Mutating a minibinder against a Pseudomonas dehydratase

The target is 3-hydroxyacyl-ACP dehydratase from Pseudomonas.

Target sequence: MMDDCEMHMDELESAARISALAQGIPFRFIDRVRFLDRERVITELHRQPMPGRFVDNDPIEMIALLEFAAQSSGLILRERRERPGGPGMITSFSQVQRKLLSPLQFPLYLESRLTDERHVLFDFAFEIRSAHQPAVSGNVGIYLRG

Starting minibinder sequence: GLTYDQVFDVGKELLEKLPPDATPDELRKAIKDAAKKLGIPESDVPKLIDAFFDFLSQLANIAGMSLEDLVKKVGIKGLLQTFFVD

Backbone model:
């Protein structure tokens, strides 16, 4: 469970980390970074990233949540690099499960943890929570170009 | 064999060249054209095509839709942008 008692990143540092993602506004799915180190990240999404398309049981909701997880995991990769690199590429999603069938309540909280590193391949396990309940979980693989 | 660098480079070429309304057949052709431009051996092109369509099919499966319906709703270019994490 995400815990508000964990060490929190201040708002100015959070904004700087989100800005460093360099994604255009339509594709940025992170509103706040609560925690970040070289192995773990906790992020928040405060509002629907695609207004009018993020409705109950809309299949596009899951794709947006997967992008939220991937972008959040990407922050771990940026924390591990010594200098700005190019973008990463998603290589896989696996074991993706929707655990909460009711409408998602914002803010959403995501925790992602690096679970494996093999050269330029990085695997992350993530969980998204809504109203203190597990909502979506899964794994994402990311290839990081040099 | 086919490397992640090659898939990445093809993907970037696709994002640059594909129109927003590209069909799956136009995507297949664009993959072949990008592979040729980037010097990827013809023997690897079927696997390269499989890599992109497997990813798109995985998104469709997670979304609970057919690939064709997902492409109509989002567009191939939009779906390919989910490949990349900046």
């Amino acid at each position: 469970m995400m815990d508000d008692c964990e060490m929190h990143m201040d708002e100015l540092e959070s904004a700087a980390r989100i800005s460093a993602l360099a994604q255009g506004i339509p594709f940025r799915f992170i509103d706040r970074v609560r925690f970040l180190d070289r192995e773990r990240v906790i992020t928040e999404l405060h509002r629907q990233p695609m207004p009018g398309r993020f409705v109950d049981n809309d299949p596009i909701e899951m794709i947006a949540l997967l992008e939220f997880a991937a972008q959040s995991s990407g922050l771990i990769l940026r924390e591990r690099r010594e200098r700005p690199g190019g973008p990463g590429m998603i290589t896989s999603f696996s074991q993706v499960q929707r655990k909460l069938l009711s409408p998602l309540q914002f803010p959403l909280y995501l925790e992602s943890r690096l679970t494996d590193e093999r050269h330029v391949l990085f695997d992350f396990a993530f969980e998204i929570r809504s109203a203190h309940q597990p909502a979506v979980s899964g794994n994402v693989g990311i290839y990081l170009r040099g | 064999g086919l490397t992640y660098d090659q898939v990445f480079d093809v993907g970037k070429e696709l994002l640059e060249k594909l129109p927003p309304d590209a069909t799956p057949d136009e995507l297949r052709k664009a993959i072949k054209d990008a592979a040729k431009k980037l010097g990827i051996p013809e023997s690897d092109v079927p696997k390269l095509i499989d890599a992109f369509f497997d990813f798109l099919s995985q998104l469709a499966n997670i979304a609970g839709m057919s690939l064709e319906d997902l492409v109509k709703k989002v567009g191939i270019k939009g779906l390919l942008q989910t490949f990349f994490v900046d």

All structures and effects described here come from computational prediction, not measurement, and real binding may differ.

The first mutant of the starting design combined Asp9Met in helix 1 with Leu70Met in helix 4. Asp9 had formed a salt bridge with target Arg145, and Leu70 had rested on target Ile63. Predicted binding hardly changed, so the starting sequence remained the working design. Met70 kept the hydrophobic contact, while Met9 only grazed Arg145, suggesting that this salt bridge was dispensable.

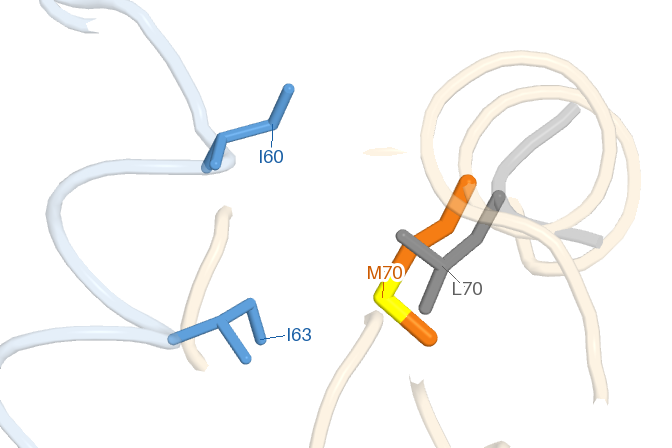
Leu70Met near target Ile60 and Ile63, with the old side chain gray, the new one orange and target residues blue. Dashes in these pictures mark polar contacts in a single prediction; the text follows the consensus of the predictions, so the two can differ.

Next came Phe8Ile in helix 1 and Phe83Tyr in helix 5. Phe8 had lain against target Pro87, Met89 and Arg145; Phe83 had touched Met89 and shared a backbone hydrogen bond with target Ile90. The mutant was a poorer predicted binder and was dropped. Ile8 traded Arg145 for target Tyr143, while Tyr83 kept the old contacts. Isoleucine may cover this patch less well than a ring, though either mutation could have been responsible.

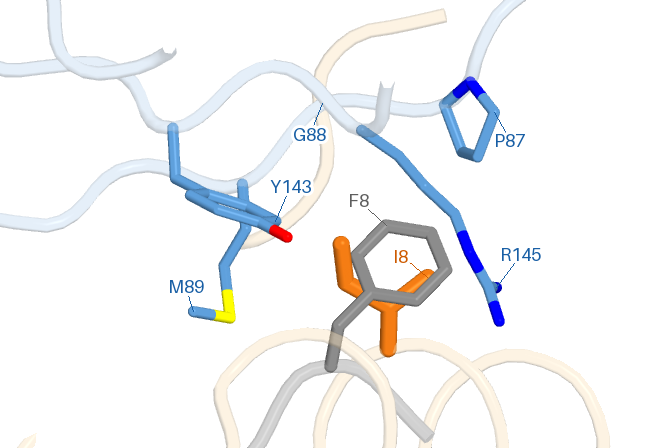
Phe8Ile beside target Pro87, Met89, Tyr143 and Arg145.

Ile62Gln, Lys73Gln and Asp86Pro were tried together. Ile62, in helix 3, had packed against target Met62, Leu66, Phe93 and Val96. Lys73, in helix 4, and the C-terminal Asp86 had formed salt bridges with target Asp58 and Arg78, respectively. This mutant came out behind in the prediction and was discarded. Both bridges vanished, Gln62 lost Met62 and Phe93, and Pro86 reached target Leu21 and Ile25. Placing a polar amide in a hydrophobic patch was one plausible cost.

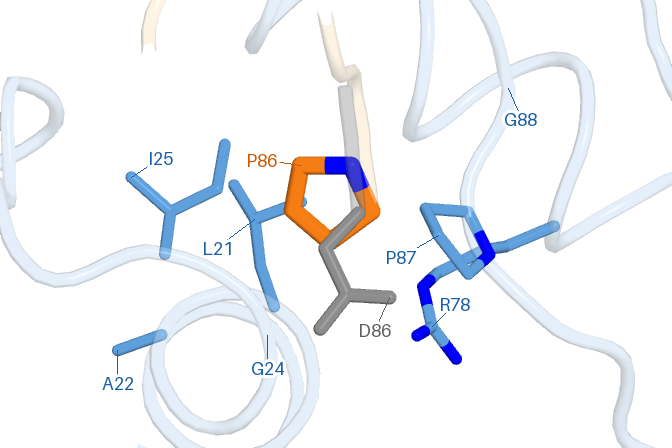
Asp86Pro with target Leu21, Gly24, Ile25 and Arg78.

Phe84Gln and Val85Ile altered the binder's C-terminal loop. Phe84 had scarcely met the target, whereas Val85 had touched target Ala70 and Ile90 and made a backbone hydrogen bond with target Gly88. The prediction was essentially level, and neither mutation was kept. Gln84 stayed peripheral, and Ile85 held the backbone bond while exchanging Ala70 for target Ile142. There seemed to be room for an extra methyl group.

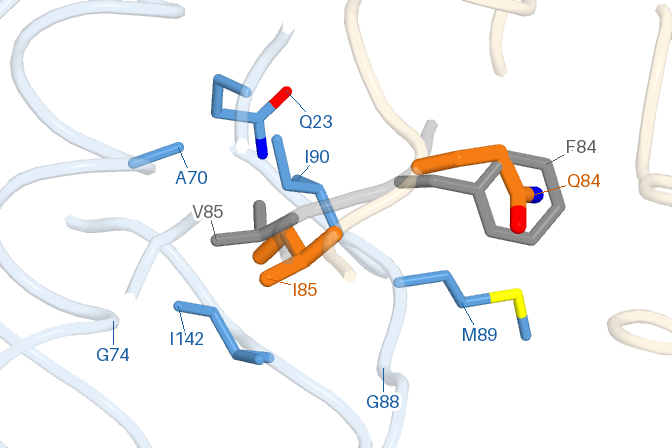
Val85Ile and Phe84Gln near target Ala70, Gly88, Ile90 and Ile142.

Val7Ser in helix 1 was paired with Gln81Ile in helix 5, at positions that had contacted target Met89 and Phe27, respectively. The pair was predicted neither to stabilize nor to destabilize the complex, and the working design stood. Ser7 largely withdrew from Met89, while Ile81 stayed on Phe27. Either these contacts mattered little or the effects cancelled.

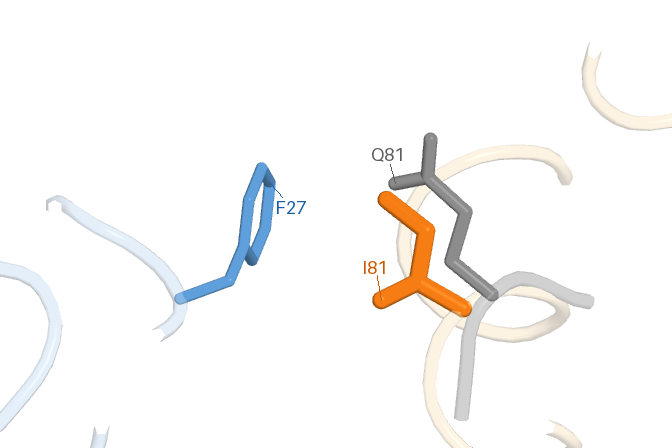
Gln81Ile next to target Phe27.

Val85Ile returned alongside Asp86Phe. Val85 had sat on target Ala70 and Ile90, and Asp86 had paired with target Arg78. The mutant came out even in the prediction and was not adopted. Ile85 again reached target Ile142. Phe86 lost the salt bridge but kept a backbone hydrogen bond to Arg78 and added one to target Ala22, against which it also packed, perhaps offsetting the loss.

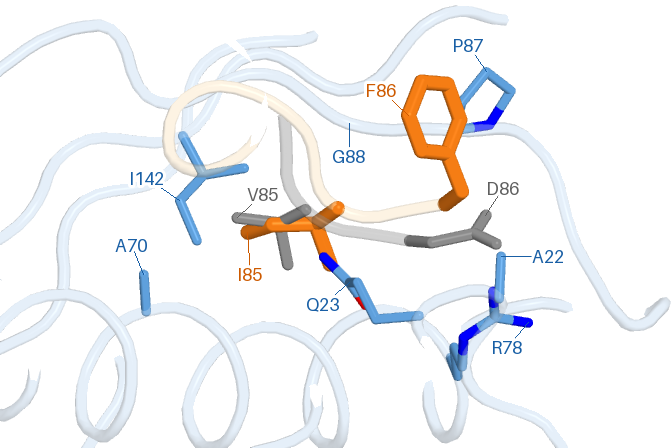
Val85Ile and Asp86Phe among target Ala22, Ala70, Arg78 and Ile142.

Another mutant carried Lys12Glu in helix 1, Thr82Ile in helix 5 and Asp86Pro. Lys12 had only brushed target Pro87, Thr82 had been loosely near target Ile63, Glu67 and Ile90, and Asp86 had bridged to target Arg78. It was a better predicted binder and became the working design. Ile82 packed against Glu67, Pro86 settled on target Leu21, Gly24 and Ile25, and Glu12 remained marginal. Added nonpolar packing may have helped, although no mutation could be singled out. Since Asp86Pro had also appeared in a poorer mutant, its companions evidently mattered.

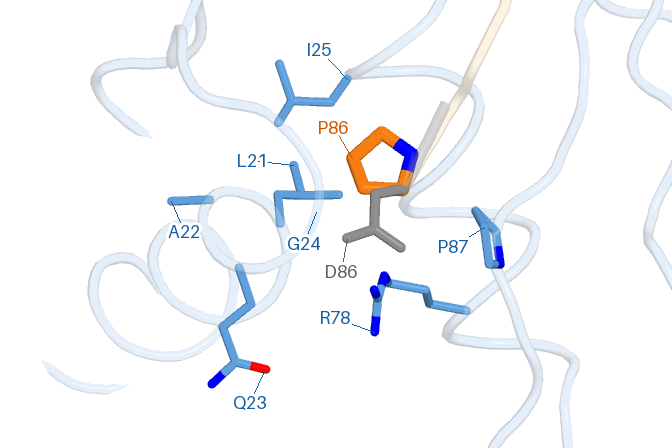
Asp86Pro alongside target Leu21, Gly24, Ile25 and Arg78.

Phe55Tyr, Ile62Val and Ala63Asn all fell in helix 3. Phe55 had touched target Ile90, Ile62 target Met62, Leu66 and Val96, and Ala63 target Pro59 and Ile63. Together they were predicted to destabilize the complex greatly and were rejected. Tyr55 had no stable contact, Asn63 shifted from Pro59 to Met62, and Val62 kept the same partners. This hydrophobic surface may have accommodated the added polar groups poorly.

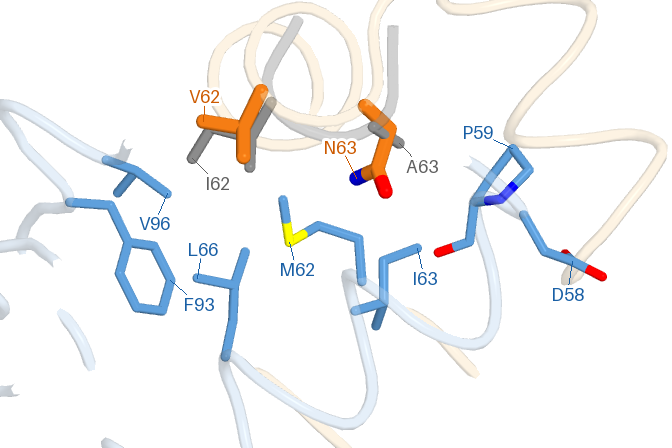
Ile62Val and Ala63Asn facing target Pro59, Met62, Ile63, Leu66 and Val96.

Leu59Met and Ala63Tyr, both in helix 3, were combined with Pro86Leu. Leu59 had packed on target Ile63 and Phe93, Ala63 on target Pro59 and Ile63, and Pro86 on target Leu21, Gly24 and Ile25. The mutant came out far behind in the prediction and was abandoned. Its placement was too uncertain for contacts to be read. Crowding from a tyrosine in place of alanine was a possible but unconfirmed cause.

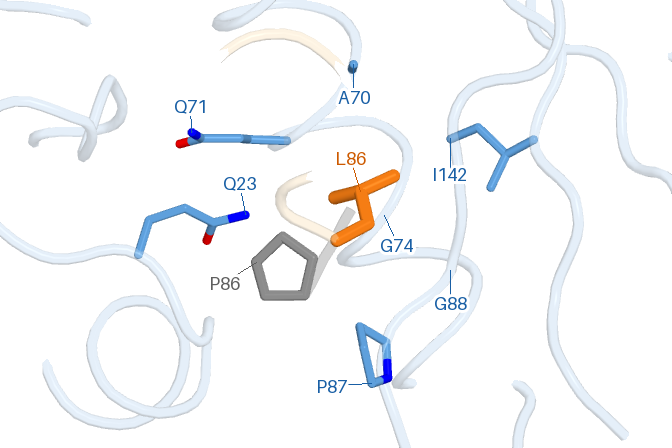
Pro86Leu with target Gln23, Ala70, Gln71, Pro87 and Ile142.

Phe83Lys was tested alone, at the helix 5 position that had touched target Met89 and paired its backbone with target Ile90. It was predicted to stabilize the complex and joined the working design. Lys83 preserved both interactions and added a hydrogen bond to the Ile90 backbone, while the binder's Phe84 now packed on Met89. Lysine probably suited this strand because its hydrocarbon stem can pack while its amino group donates a hydrogen bond.

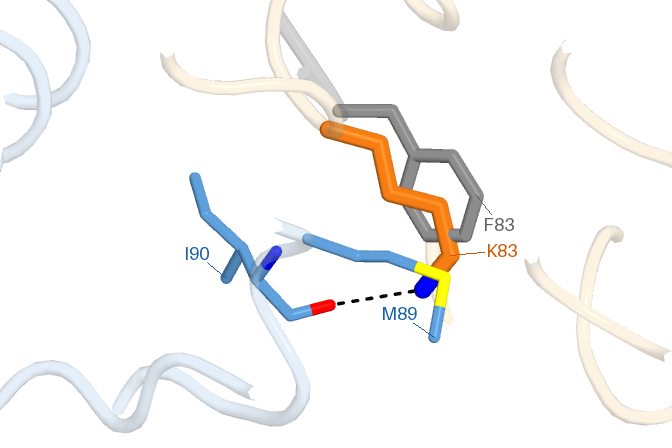
Phe83Lys against target Met89 and Ile90.

Gln81Arg changed a helix 5 residue that by then rested on target Pro26. Predicted binding was about the same, so glutamine stayed. Arg81 touched target Phe27 as well as Pro26 but formed no salt bridge. As with isoleucine earlier, the position seemed fairly indifferent to its side chain.

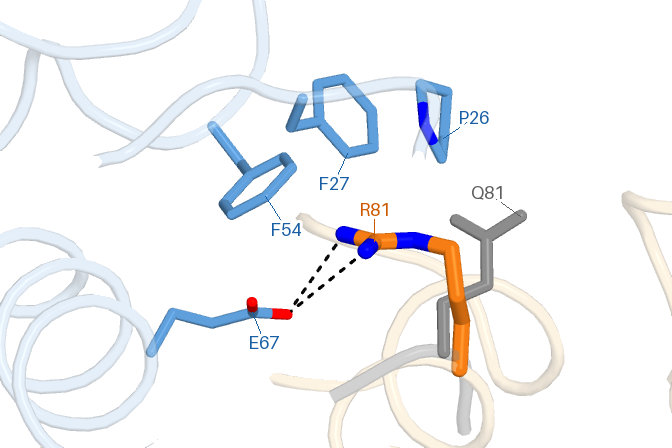
Gln81Arg near target Pro26, Phe27, Phe54 and Glu67.

Glu12Gln was then paired with Lys73Arg. Glu12 had skimmed target Pro87 and Arg145, while Lys73 had bridged to target Asp58 and leaned on target Ile60. The mutant came out ahead in the prediction, and both mutations were carried forward. Arg73 had the same partners as lysine and Gln12 remained at the fringe, so the contacts did not explain the gain. Arginine's broad guanidinium group might have engaged the aspartate better.

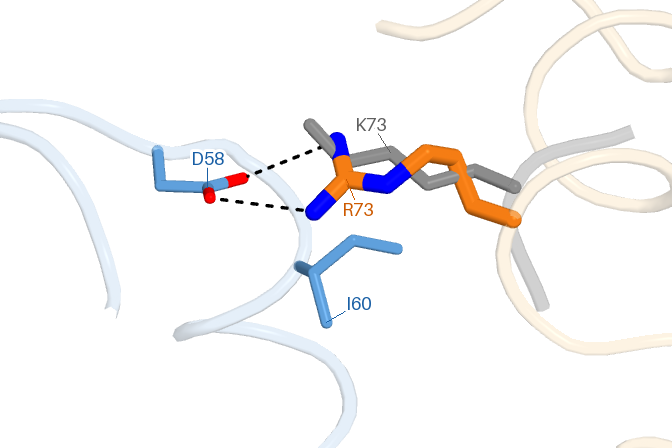
Lys73Arg with target Asp58 and Ile60.

Tyr4Glu, Lys83Phe and Val85Phe followed. Tyr4, in helix 1, had covered target Met89, Thr91, Leu121 and Tyr143; Lys83 had engaged Met89 and target Ile90; Val85 had touched Ile90 and target Ala70. This was a much poorer predicted binder and was set aside. Glu4 lost Met89 and Thr91, Phe83 kept only the backbone pairing, and Phe85 left Ala70 for target Ile142. Undoing the favorable lysine probably contributed, and the charge at 4 or bulk at 85 may have added to the cost.

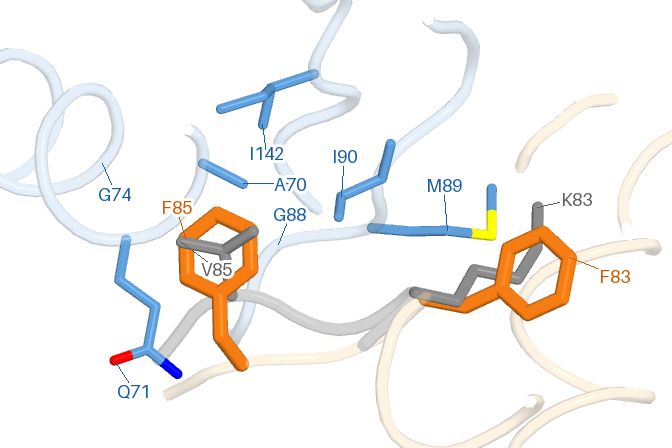
Val85Phe and Lys83Phe near target Ala70, Met89, Ile90 and Ile142.

Asp9Asn and Pro86Met replaced the residue bridging to target Arg145 and the one resting on target Leu21, Gly24 and Ile25. The prediction showed no real difference, leaving the working design intact. Asn9 still hydrogen-bonded to Arg145, again suggesting that charge at 9 was optional. Met86 kept Leu21 and found alternative packing on target Ala22, Arg78 and Pro87.

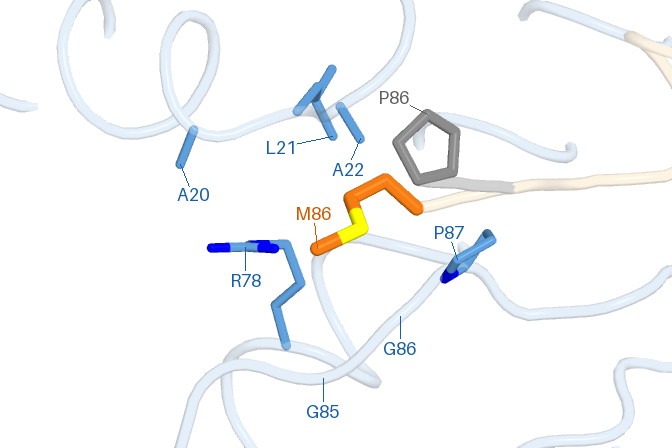
Pro86Met among target Leu21, Ala22, Arg78 and Pro87.

Gln58Glu, in helix 3, changed a side chain that had packed on target Phe93 and hydrogen-bonded to its backbone. The mutant was an equally good predicted binder and was not retained. Glu58 made both interactions, presumably because either side chain can offer an oxygen to a backbone NH.

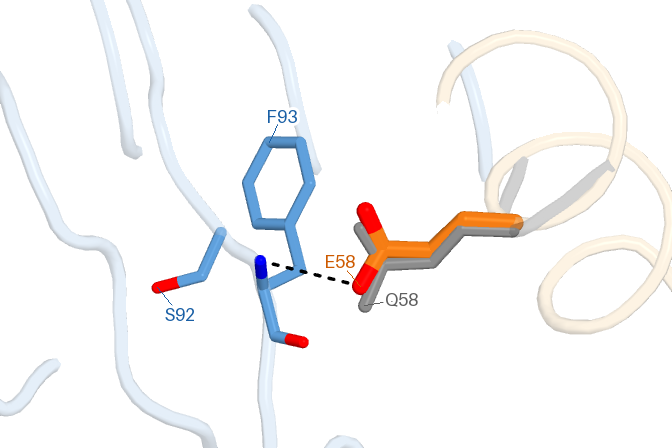
Gln58Glu beside target Ser92 and Phe93.

Tyr4Val, Phe8Trp and Ile82Val came together. Tyr4 had spanned target Met89, Thr91, Leu121 and Tyr143, Phe8 had touched target Pro87, Met89, Tyr143 and Arg145, and Ile82 had met target Glu67. The mutant drew level in the prediction, and the working design was unchanged. Val4 retained only Tyr143, and Val82 stayed on Glu67. Trp8 additionally reached target Gly86 and hydrogen-bonded to the Pro87 backbone, so the larger ring may have compensated for the smaller residue at 4.

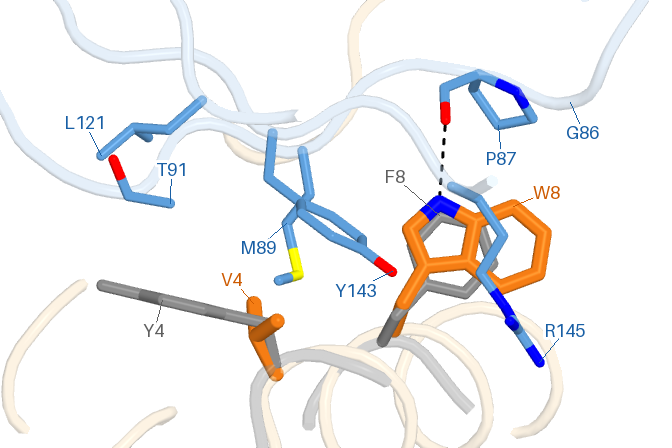
Phe8Trp and Tyr4Val over target Pro87, Met89, Leu121, Tyr143 and Arg145.

Ile82Leu, Lys83Phe and Pro86Phe altered residues that had contacted, in turn, target Glu67, target Met89 and Ile90, and target Leu21, Gly24 and Ile25. They were predicted to destabilize the complex and were not kept. Leu82 held Glu67, Phe83 lacked lysine's extra hydrogen bond, and Phe86 moved to target Ala22, Gln23 and Pro87. Losing the lysine was the likeliest cause, since phenylalanine at 86 had appeared in a neutral mutant.

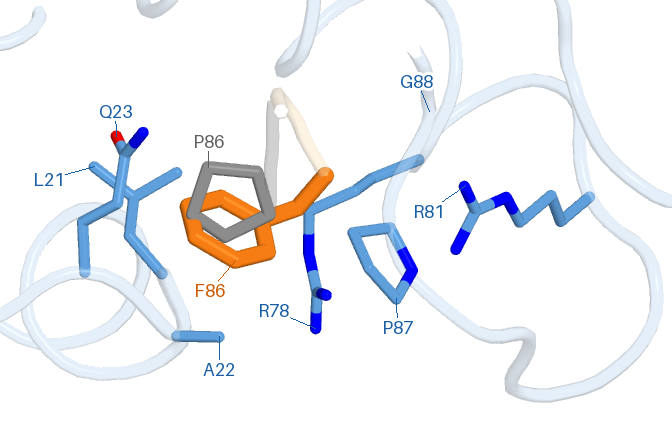
Pro86Phe near target Leu21, Ala22, Gln23 and Pro87.

Gln12Tyr, Arg73Pro and Val85Phe were also combined. Gln12 had grazed target Pro87, Arg73 had engaged target Asp58 and Ile60, and Val85 had packed on target Ala70 and Ile90. The mutant fell far behind in the prediction and was rejected. Tyr12 made no lasting contact, Pro73 lost both of arginine's partners, and Phe85 again left Ala70 despite reaching target Ile25 and Ile142. Proline may also have distorted helix 4, and the ring at 85 may have been too bulky.

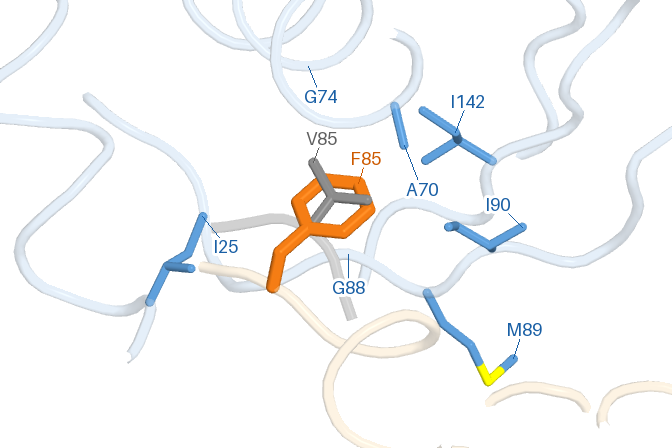
Val85Phe among target Ile25, Ala70, Ile90 and Ile142.

The best design overall carried Lys12Gln, Lys73Arg, Thr82Ile, Phe83Lys and Asp86Pro. It was a far better predicted binder than the starting design, with a confidently modelled interface.

Final sequence: GLTYDQVFDVGQELLEKLPPDATPDELRKAIKDAAKKLGIPESDVPKLIDAFFDFLSQLANIAGMSLEDLVKRVGIKGLLQIKFVP

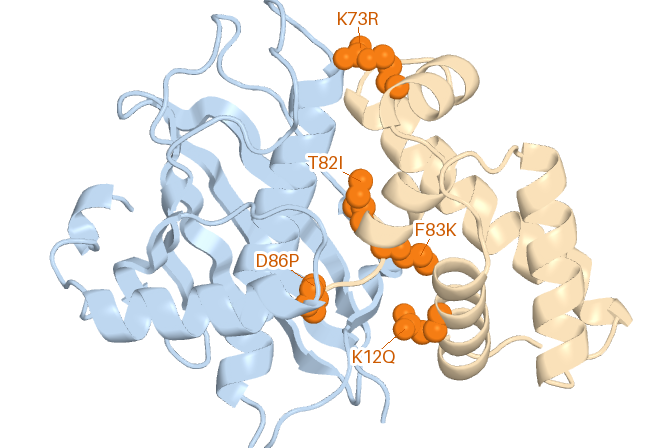
The final complex, with the target pale blue, the binder pale orange and side chains that differ from the start as orange spheres.

The predictions favor a binder that pairs its backbone, at positions 83 and 85, with target Ile90 and Gly88. Lysine at 83 had the clearest support, being the only gain isolated by a single mutation. Position 85 appears to suit valine or isoleucine, while isoleucine at 82 and proline at 86 were favored as part of a group. In helix 1, the predictions favor aromatic cover from positions 4 and 8 over target Pro87, Met89 and Tyr143, with tryptophan at 8 possibly allowing a smaller residue at 4.

Helix 3 appears to need nonpolar residues at 55, 59 and 62 and a small one at 63, facing the hydrophobic surface around target Ile63, Leu66, Ile90 and Phe93, with glutamine or glutamate at 58 reaching the Phe93 backbone. A positive charge at 73, possibly best as arginine, suits target Asp58. Binder positions 7, 9, 70, 81 and 84 tolerated the changes tried. The predictions argue against an aromatic ring at 83 or 85, added polarity or bulk on the hydrophobic face of helix 3, and loss of the charge at 73, although most of that evidence came from combined mutations.